A nanobody against an antibiotic biosynthesis monooxygenase, one swap at a time

The target is an antibiotic biosynthesis monooxygenase from Bacillales, possibly a single domain of the full protein.

Target sequence: MHIIHAHIHVKEEKRDAFLEEVKPLITGSQAEEGNITYRLYEDTEAPNQFVMLEEWVDQKAIDIHNETEHFKNFGKKAKDYFKQAPEVKVFAVTEQ

Starting nanobody: EVQLVESGGGLVQAGGSLRLSCVASGISLSKHLLAWYRQPPGNERDWVATIYFTWEIYADSVKGRFTVSRDNAKNTLYLQMNSLEPEDTATYYCWDNRHKIWGQGTLVTVSS

Backbone model:
């Protein structure tokens, strides 16, 4: 199993657009065969700082995800939304 | 040993263009989140651009003027800088998010 934390800092004026445009990304990602979890969380102490918590069965599932239209389409729309560089952490784990 | 080496910096007149390169050794850059940052004299490092798979993301100050790209066969990250302004004067660094490593930097000076 692979866990991804994608840290996203959204511009205040782009918050509403981001939250609307991210919905197709979330829905599409949750429908992928290799997806276990795909959910967006916001830092309660830092508005507009989000993490996408992702759980995938393996690296191949992640590679497929990164080639999907819902991933590519969000990227095209999101190039105006970010206040700073996004960060991605990937962990390979074993669950009992 | 994992290293990132930037090149292509120099002195350029305002309105001019430069292309920066960042060559990786000891790792493959494919599938990594890669970024350019810059540090103006006497200031902190500022984000410039990020590339992650098909995503190309830019800071507002450089959008429309700068283009980030990569060549996986050459294991190289690029920054094409057009319409340079004196405010673009900085040391430019590449960043690999996976390994948390910086390059040594390449100085860009834009004269008016």
């Amino acid at each position: 199993m692979h866990i991804i934390h994608a840290h996203i800092h959204v511009k205040e004026e782009k918050r509403d657009a981001f939250l609307e445009e991210v919905k197709p990304l979330i829905t599409g990602s949750q429908a992928e065969e290799g997806n276990i979890t795909y959910r967006l969380y916001e830092d309660t102490e830092a508005p507009n700082q989000f993490v996408m918590l992702e759980e995938w069965v393996d690296q191949k599932a992640i590679d497929i995800h990164n080639e999907t239209e819902h991933f590519k389409n969000f990227g095209k729309k999101a190039k105006d939304y970010f206040k700073q560089a996004p960060e991605v952490k990937v962990f390979a784990v074993t669950e009992q | 040993e994992v290293q990132l080496v930037e090149s292509g910096g120099g002195l350029v007149q305002a309105g001019g263009s430069l292309r920066l390169s960042c060559v990786a050794s000891g790792i493959s850059l494919s599938k990594h989140l890669l970024a350019w940052y810059r540090q103006p004299p006497g200031n902190e490092r500022d984000w410039v651009a990020t590339i992650y798979f098909t995503w190309e993301i830019y800071a507002d100050s450089v959008k429309g003027r700068f283009t980030v790209s990569r060549d996986n066969a050459k294991n190289t990250l690029y920054l094409q800088m057009n319409s340079l302004e004196p405010e673009d004067t900085a040391t430019y660094y590449c960043w690999d998010n996976r390994h948390k490593i910086w390059g040594q930097g390449t100085l860009v000076t834009v004269s008016s």

Every structure here is computed, and so is every verdict on binding, which comes from scoring the predicted interfaces and not from an experiment. Residues are numbered sequentially along each chain.

1. Assess whether swapping Leu33 to Met, Phe53 to His and Asn97 to Tyr together damages the starting design's binding to the target. Prediction: it does; binding suffers badly, and the start remains the incumbent. In the start, Leu33 (CDR1) rests on the target's Val88, Phe53 (CDR2) lies against its Asn66, and the Asn97 side chain (CDR3) hydrogen-bonds to the backbone of Val88. With the swaps, the model can't place the binder reliably, so the new contacts can't be read. Tyr97 is much bulkier than Asn and may crowd its spot, but nothing here separates the three swaps.

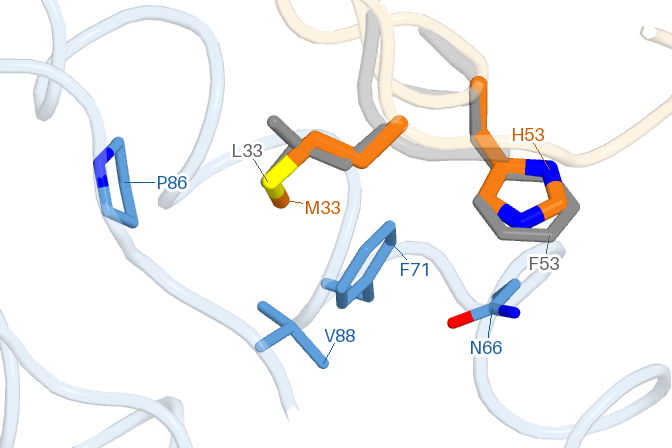
Close-up of Phe53 to His and Leu33 to Met, with the old side chains in gray, the new ones in orange and the target's Asn66, Phe71, Pro86 and Val88 in blue. Dashes in these pictures mark polar contacts in a single prediction; a bond that most other predictions lack is treated as absent in the text.

2. Could you be kind and say whether after Ile57 to Leu the binder attaches to the target better than before? Prediction: yes, it attaches better, and Leu57 is carried forward in the new incumbent. Ile57, in CDR2, sits against the target's Phe82 and Pro86. Leu57 keeps both and adds Lys79. The two side chains are equally greasy and differ only in shape, so the likely gain is a better fit in the same hydrophobic spot.

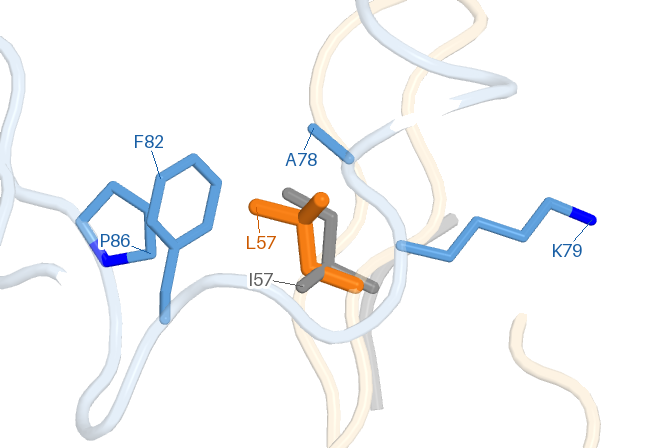
Close-up of Ile57 to Leu beside the target's Ala78, Lys79, Phe82 and Pro86.

3. Would you be able to tell me whether Tyr52 to His damages the interface between this binder and the target? Prediction: yes, binding likely suffers, and by a wide margin; the incumbent keeps Tyr52. This CDR2 tyrosine lies against the target's Phe71 and Val88. With His52, the predicted placement becomes too uncertain to interpret. Histidine is smaller and more polar than tyrosine, which probably makes it a poorer partner for two hydrophobic residues.

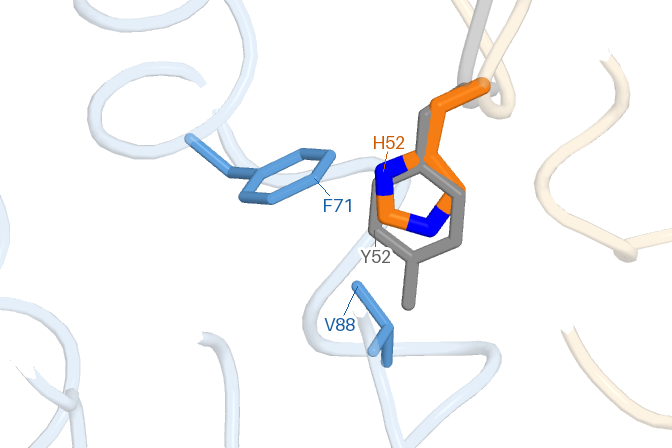
Close-up of Tyr52 to His beside the target's Phe71 and Val88.

4. Does swapping Lys31 to His and Thr54 to Asp cost us anything in binding to the target? Prediction: yes, much of the binding is lost, and neither swap is kept. Lys31, in CDR1, forms a salt bridge with the target's Asp63; His31 only grazes that residue. In CDR2, Thr54 touches the target's Lys72, and Asp54 turns that touch into a salt bridge. Histidine carries less positive charge than lysine, so the lost pairing with Asp63 may outweigh the new one, though the swaps were never tested apart.

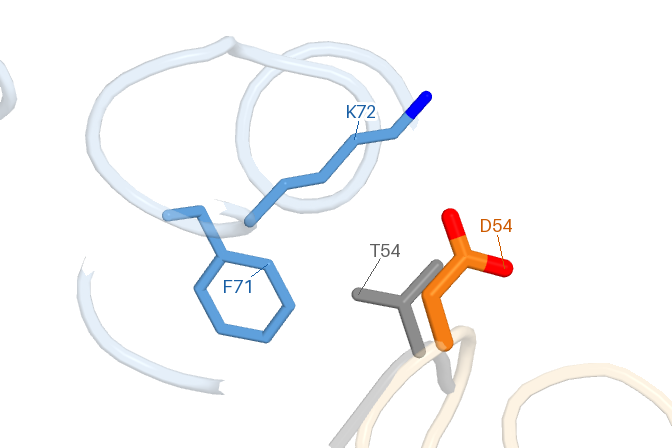
Close-up of Thr54 to Asp beside the target's Phe71 and Lys72.

5. Assess whether Asn97 to Asp damages binding to the target. Prediction: it doesn't; binding is stable, and with no gain to bank, the incumbent keeps Asn97. The CDR3 side chain hydrogen-bonds to the backbone of the target's Val88 in both versions. Asp97 also leans on the target's Glu87, while the binder's Leu33 loses its contact with Val88. Asn and Asp are close in size and both polar, which probably explains why the key bond survives.

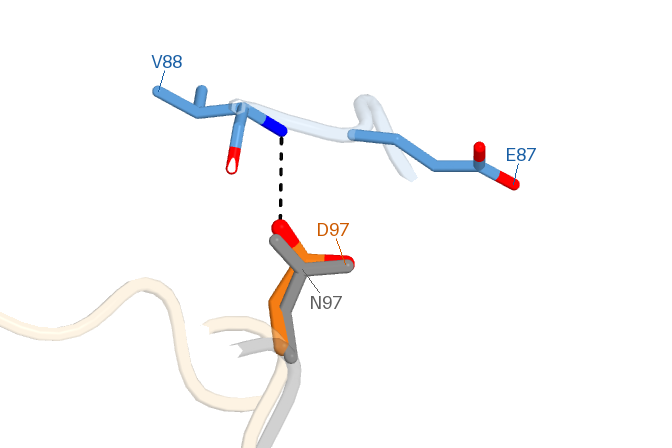
Close-up of Asn97 to Asp beside the target's Glu87 and Val88.

6. Could you be kind and say whether after Trp55 to Asn, Leu57 to Trp and Asn97 to Arg the binder attaches to the target better than before? Prediction: no, it attaches far less well, and the incumbent stands. Trp55, in CDR2, nestles against the target's Phe71, Phe74 and Gly75, and its side chain hydrogen-bonds to the Phe71 backbone. The modelled pose of the variant is too unsure to show what replaces this. Asn55 offers no aromatic surface to those phenylalanines, a plausible part of the loss, but the other swaps may share the blame.

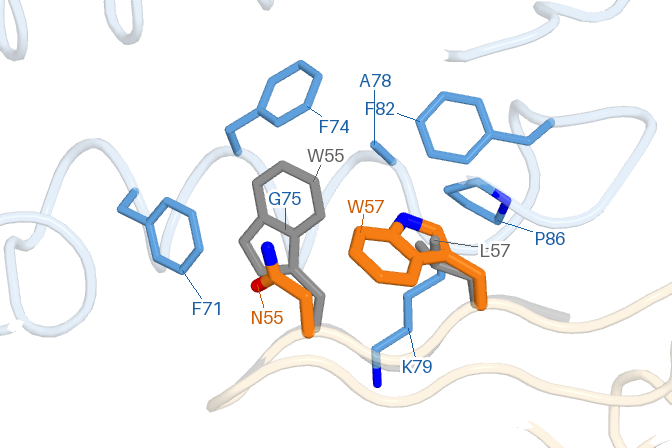
Close-up of Leu57 to Trp and Trp55 to Asn beside the target's Phe71, Phe74, Gly75, Ala78, Lys79, Phe82 and Pro86.

7. Would you be able to tell me whether Ser28 to Thr damages the interface between this binder and the target? Prediction: yes, binding likely suffers, so Ser28 stays. This CDR1 residue has no lasting contact with the target before or after. Some contacts shift elsewhere: the binder's Trp47 leaves the target's Lys83, for instance, while Trp55 reaches Phe82. The contacts give no clear reason for the drop.

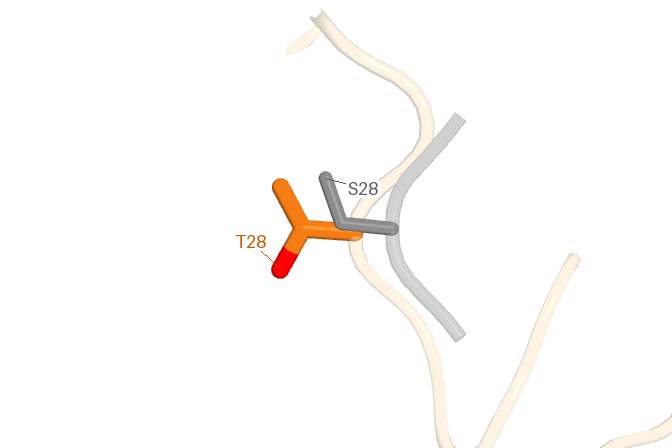
Close-up of Ser28 to Thr, where no target residue is close enough to be drawn.

8. Does swapping Trp55 to Pro and Tyr58 to Phe cost us anything in binding to the target? Prediction: yes, binding is lost on a large scale, and both swaps are dropped. Trp55 has the aromatic contacts and hydrogen bond described above, while Tyr58, also in CDR2, pairs backbone to backbone with the target's Lys79. No trustworthy placement emerges for the variant. Proline is small and lacks an aromatic ring, so it probably can't fill tryptophan's role, though the part played by Phe58 is unknown.

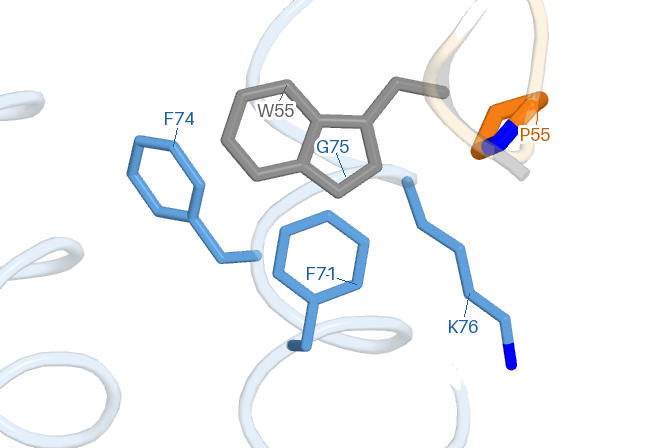
Close-up of Trp55 to Pro beside the target's Phe71, Phe74, Gly75 and Lys76.

9. Assess whether Thr54 to Ser with Tyr58 to Gly damages binding to the target. Prediction: it doesn't; binding improves, and Ser54 and Gly58 join Leu57 in the new incumbent. Locally, contact thins out: Ser54 just brushes the target's Phe71 and Lys72, and Gly58 gives up the backbone hydrogen bond with Lys79. Elsewhere, the binder's Arg98 (CDR3) now lies against the target's Val90. That contact may help, but the contacts don't really account for the gain, nor do they say which swap matters.

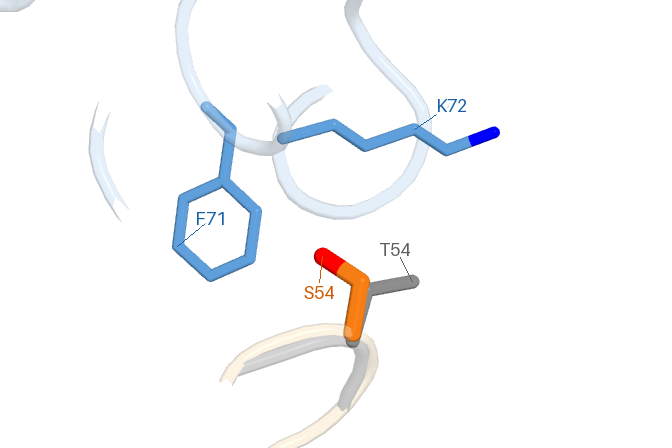
Close-up of Thr54 to Ser beside the target's Phe71 and Lys72.

10. Could you be kind and say whether after Leu33 to Phe the binder attaches to the target better than before? Prediction: no, it attaches less well, and Leu33 stays. In the incumbent, Leu33 touches the target's Pro86 and Val88. Phe33 holds on to Val88 but loses Pro86, and the binder's Arg98 comes away from Val90. Phenylalanine is just as hydrophobic but larger, so size is the likelier problem.

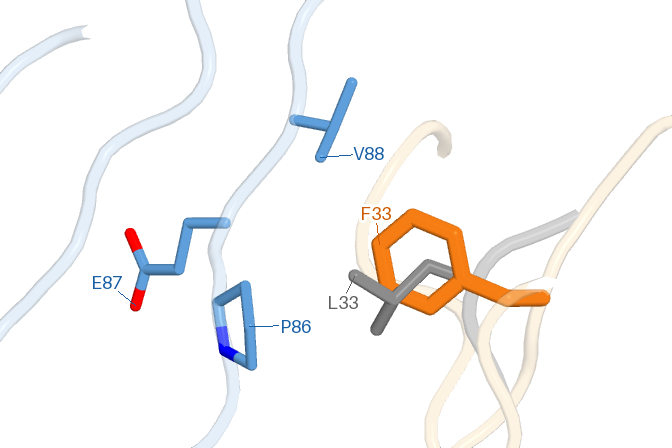
Close-up of Leu33 to Phe beside the target's Pro86, Glu87 and Val88.

11. Would you be able to tell me whether swapping Leu33 to Glu and Arg98 to Leu damages the interface between this binder and the target? Prediction: yes, binding likely suffers, and the incumbent is unchanged. Glu33 makes only marginal contact along the target's Ala85 to Val88, where Leu33 had sat firmly on Pro86 and Val88. Leu98 loses the Val90 contact that Arg98 made. A charged side chain is a poor match for Pro86 and Val88, which may explain part of the drop; the share due to Leu98 is unresolved.

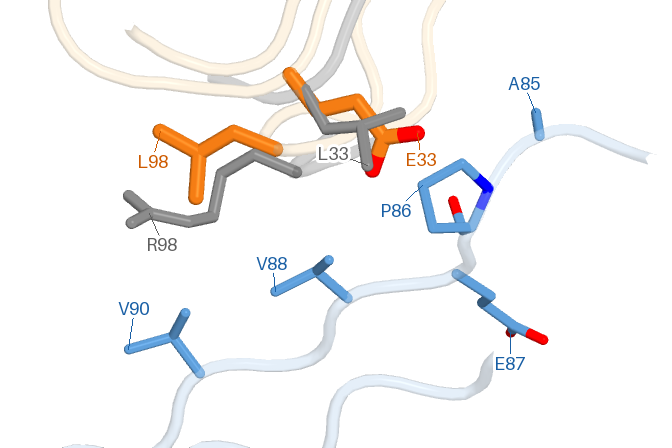
Close-up of Leu33 to Glu and Arg98 to Leu beside the target's Ala85, Pro86, Glu87, Val88 and Val90.

12. Does swapping Glu56 to Asp and Leu57 to Trp cost us anything in binding to the target? Prediction: yes, binding is lost heavily, and neither swap is kept. On paper the contacts look good: Asp56 (CDR2) forms a salt bridge with the target's Lys79, which Glu56 only skims, and Trp57 touches the same Lys79, Phe82 and Pro86 as Leu57. The contacts therefore don't explain the result. Trp57's extra bulk may be a strain, but that is only a guess.

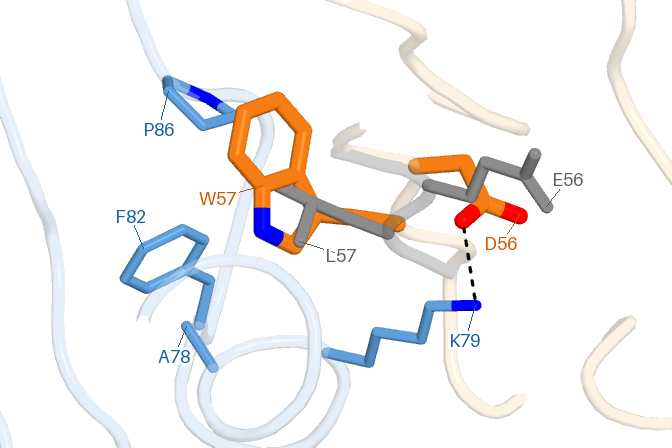
Close-up of Leu57 to Trp and Glu56 to Asp beside the target's Ala78, Lys79, Phe82 and Pro86.

13. Assess whether Tyr52 to Arg damages binding to the target. Prediction: it does; binding suffers severely, and Tyr52 stays. The tyrosine's contacts with the target's Phe71 and Val88 are replaced by a pose too doubtful to read. Arginine brings a full charge and no aromatic ring, probably a bad trade beside two hydrophobic residues.

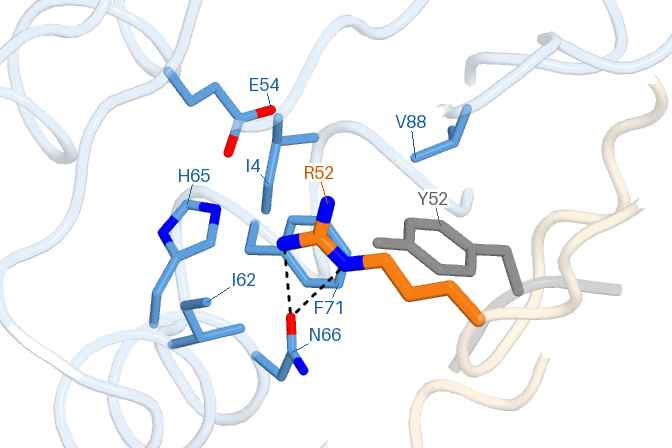
Close-up of Tyr52 to Arg beside target residues including Asn66, Phe71 and Val88.

14. Could you be kind and say whether after Phe53 to Leu, Trp55 to Tyr and Gly58 to Asp the binder attaches to the target better than before? Prediction: no, it attaches much less well, and the incumbent holds its place. Leu53 still touches the target's Asn66 and adds Phe71. Tyr55 keeps tryptophan's contacts, including the hydrogen bond to the Phe71 backbone, and adds Ala78. Asp58, like Gly58, hardly meets Lys79. The binder's Tyr52 does lose Phe71, and Arg98 loses Val90, but such changes seem too modest to explain so large a fall.

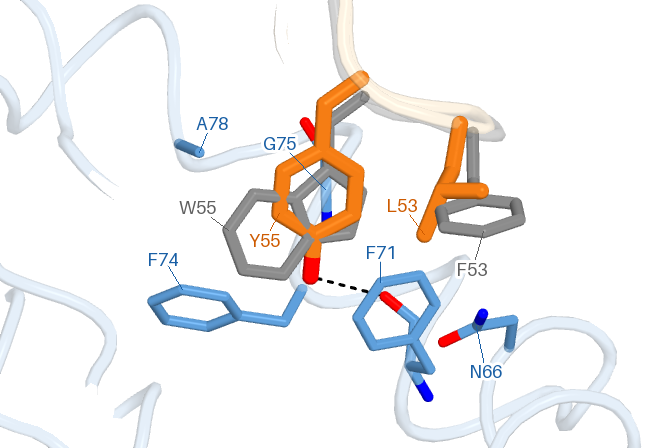
Close-up of Trp55 to Tyr and Phe53 to Leu beside the target's Asn66, Phe71, Phe74, Gly75 and Ala78.

15. Would you be able to tell me whether swapping Tyr52 to Lys, Trp55 to His and Gly58 to Tyr damages the interface between this binder and the target? Prediction: yes, binding likely suffers greatly, and all three swaps are discarded. Two aromatic anchors change at once: Tyr52 on the target's Phe71 and Val88, and Trp55 on Phe71, Phe74 and Gly75. The model gives no dependable view of what follows. Replacing large aromatic rings with a charged chain and a smaller, more polar ring probably weakens the hydrophobic contact, though the swaps can't be told apart.

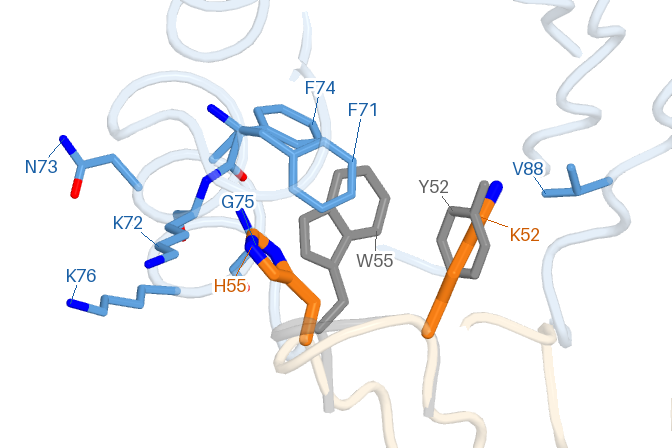
Close-up of Tyr52 to Lys and Trp55 to His, with the variant laid onto the earlier design's pose, near the target's Phe71, Phe74, Gly75 and Val88.

16. Does Glu56 to Met cost us anything in binding to the target? Prediction: yes, some binding is lost, and Glu56 stays. Both side chains merely skirt the target's Lys79. Methionine has no charge, so a mild attraction to that lysine may disappear. Farther away, the binder's Arg98 drops its contact with Val90, and its Lys63 ends up near the target's Lys11, a like-charged neighbor.

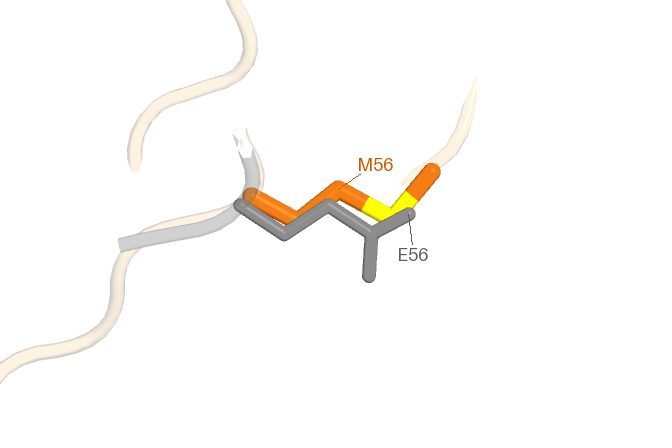
Close-up of Glu56 to Met, where no target residue is close enough to be drawn.

17. Assess whether swapping Phe53 to His, Asn97 to Asp and His99 to Asn damages binding to the target. Prediction: it doesn't; binding improves, and all three swaps enter the incumbent. His53 hydrogen-bonds to the target's Asn66 and also touches Phe71, where Phe53 had met only Asn66. Asp97 keeps the hydrogen bond to the Val88 backbone but leaves Glu87. Residue 99, in CDR3, has no steady target contact either way. A polar ring probably suits Asn66 better than a purely greasy one, though the gain belongs to the trio.

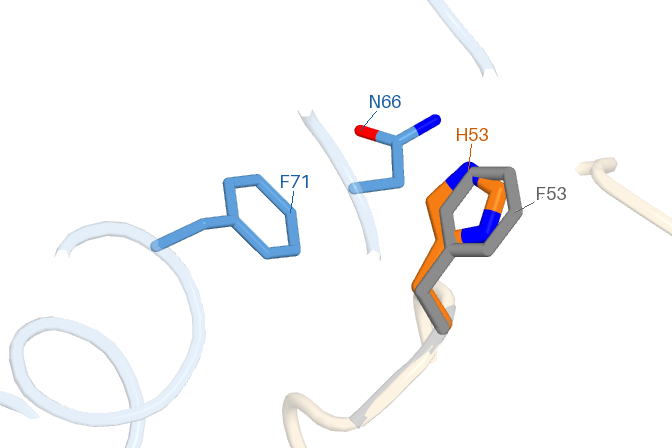
Close-up of Phe53 to His beside the target's Asn66 and Phe71.

This is the best design overall, with a predicted interface far stronger than the start's. It carries His53, Ser54, Leu57, Gly58, Asp97 and Asn99.

Final nanobody: EVQLVESGGGLVQAGGSLRLSCVASGISLSKHLLAWYRQPPGNERDWVATIYHSWELGADSVKGRFTVSRDNAKNTLYLQMNSLEPEDTATYYCWDDRNKIWGQGTLVTVSS

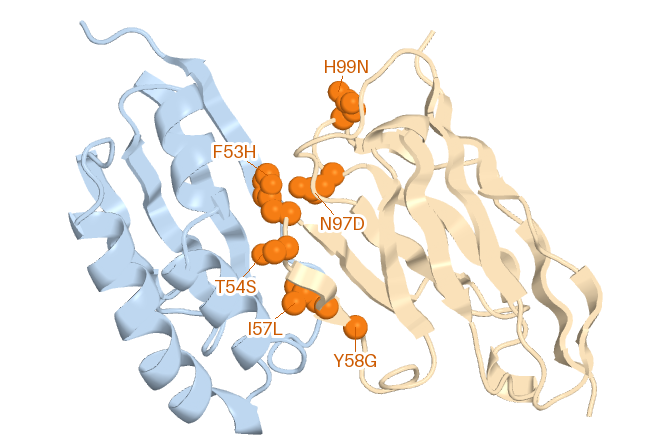
The whole final complex, with the target in pale blue, the binder in pale orange and the side chains that differ from the start as orange spheres.

What this target wants from a binder

The predictions favor a hydrophobic and aromatic core in CDR2. Position 52 wants tyrosine against the target's Phe71 and Val88: His and Arg each fail badly alone, and Lys fails in company. Position 55 favors tryptophan against Phe71, Phe74 and Gly75; every replacement falls far, though always alongside other swaps. Position 57 wants a compact greasy side chain near Phe82 and Pro86, with Leu better than Ile and Trp doubtful. Position 33 also favors Leu, since Phe alone is worse and Met and Glu sit in losing groups.

Around that core, polarity helps where it has a partner. Position 97 wants a small polar side chain to reach the Val88 backbone, and Asn and Asp serve about equally. Lys31 pairs with Asp63 and seems worth keeping. Histidine at 53 can meet Asn66, but it appears in both a losing and a winning group, so its value depends on context. Glu56 is better left alone than made Met, and even Ser28, which touches nothing, is best kept.

Avoid putting charge against Phe71 and Val88, and be wary of extra bulk at 33 and 57. Don't judge a swap by its contacts alone: some variants keep or add good ones and are still predicted to bind far worse.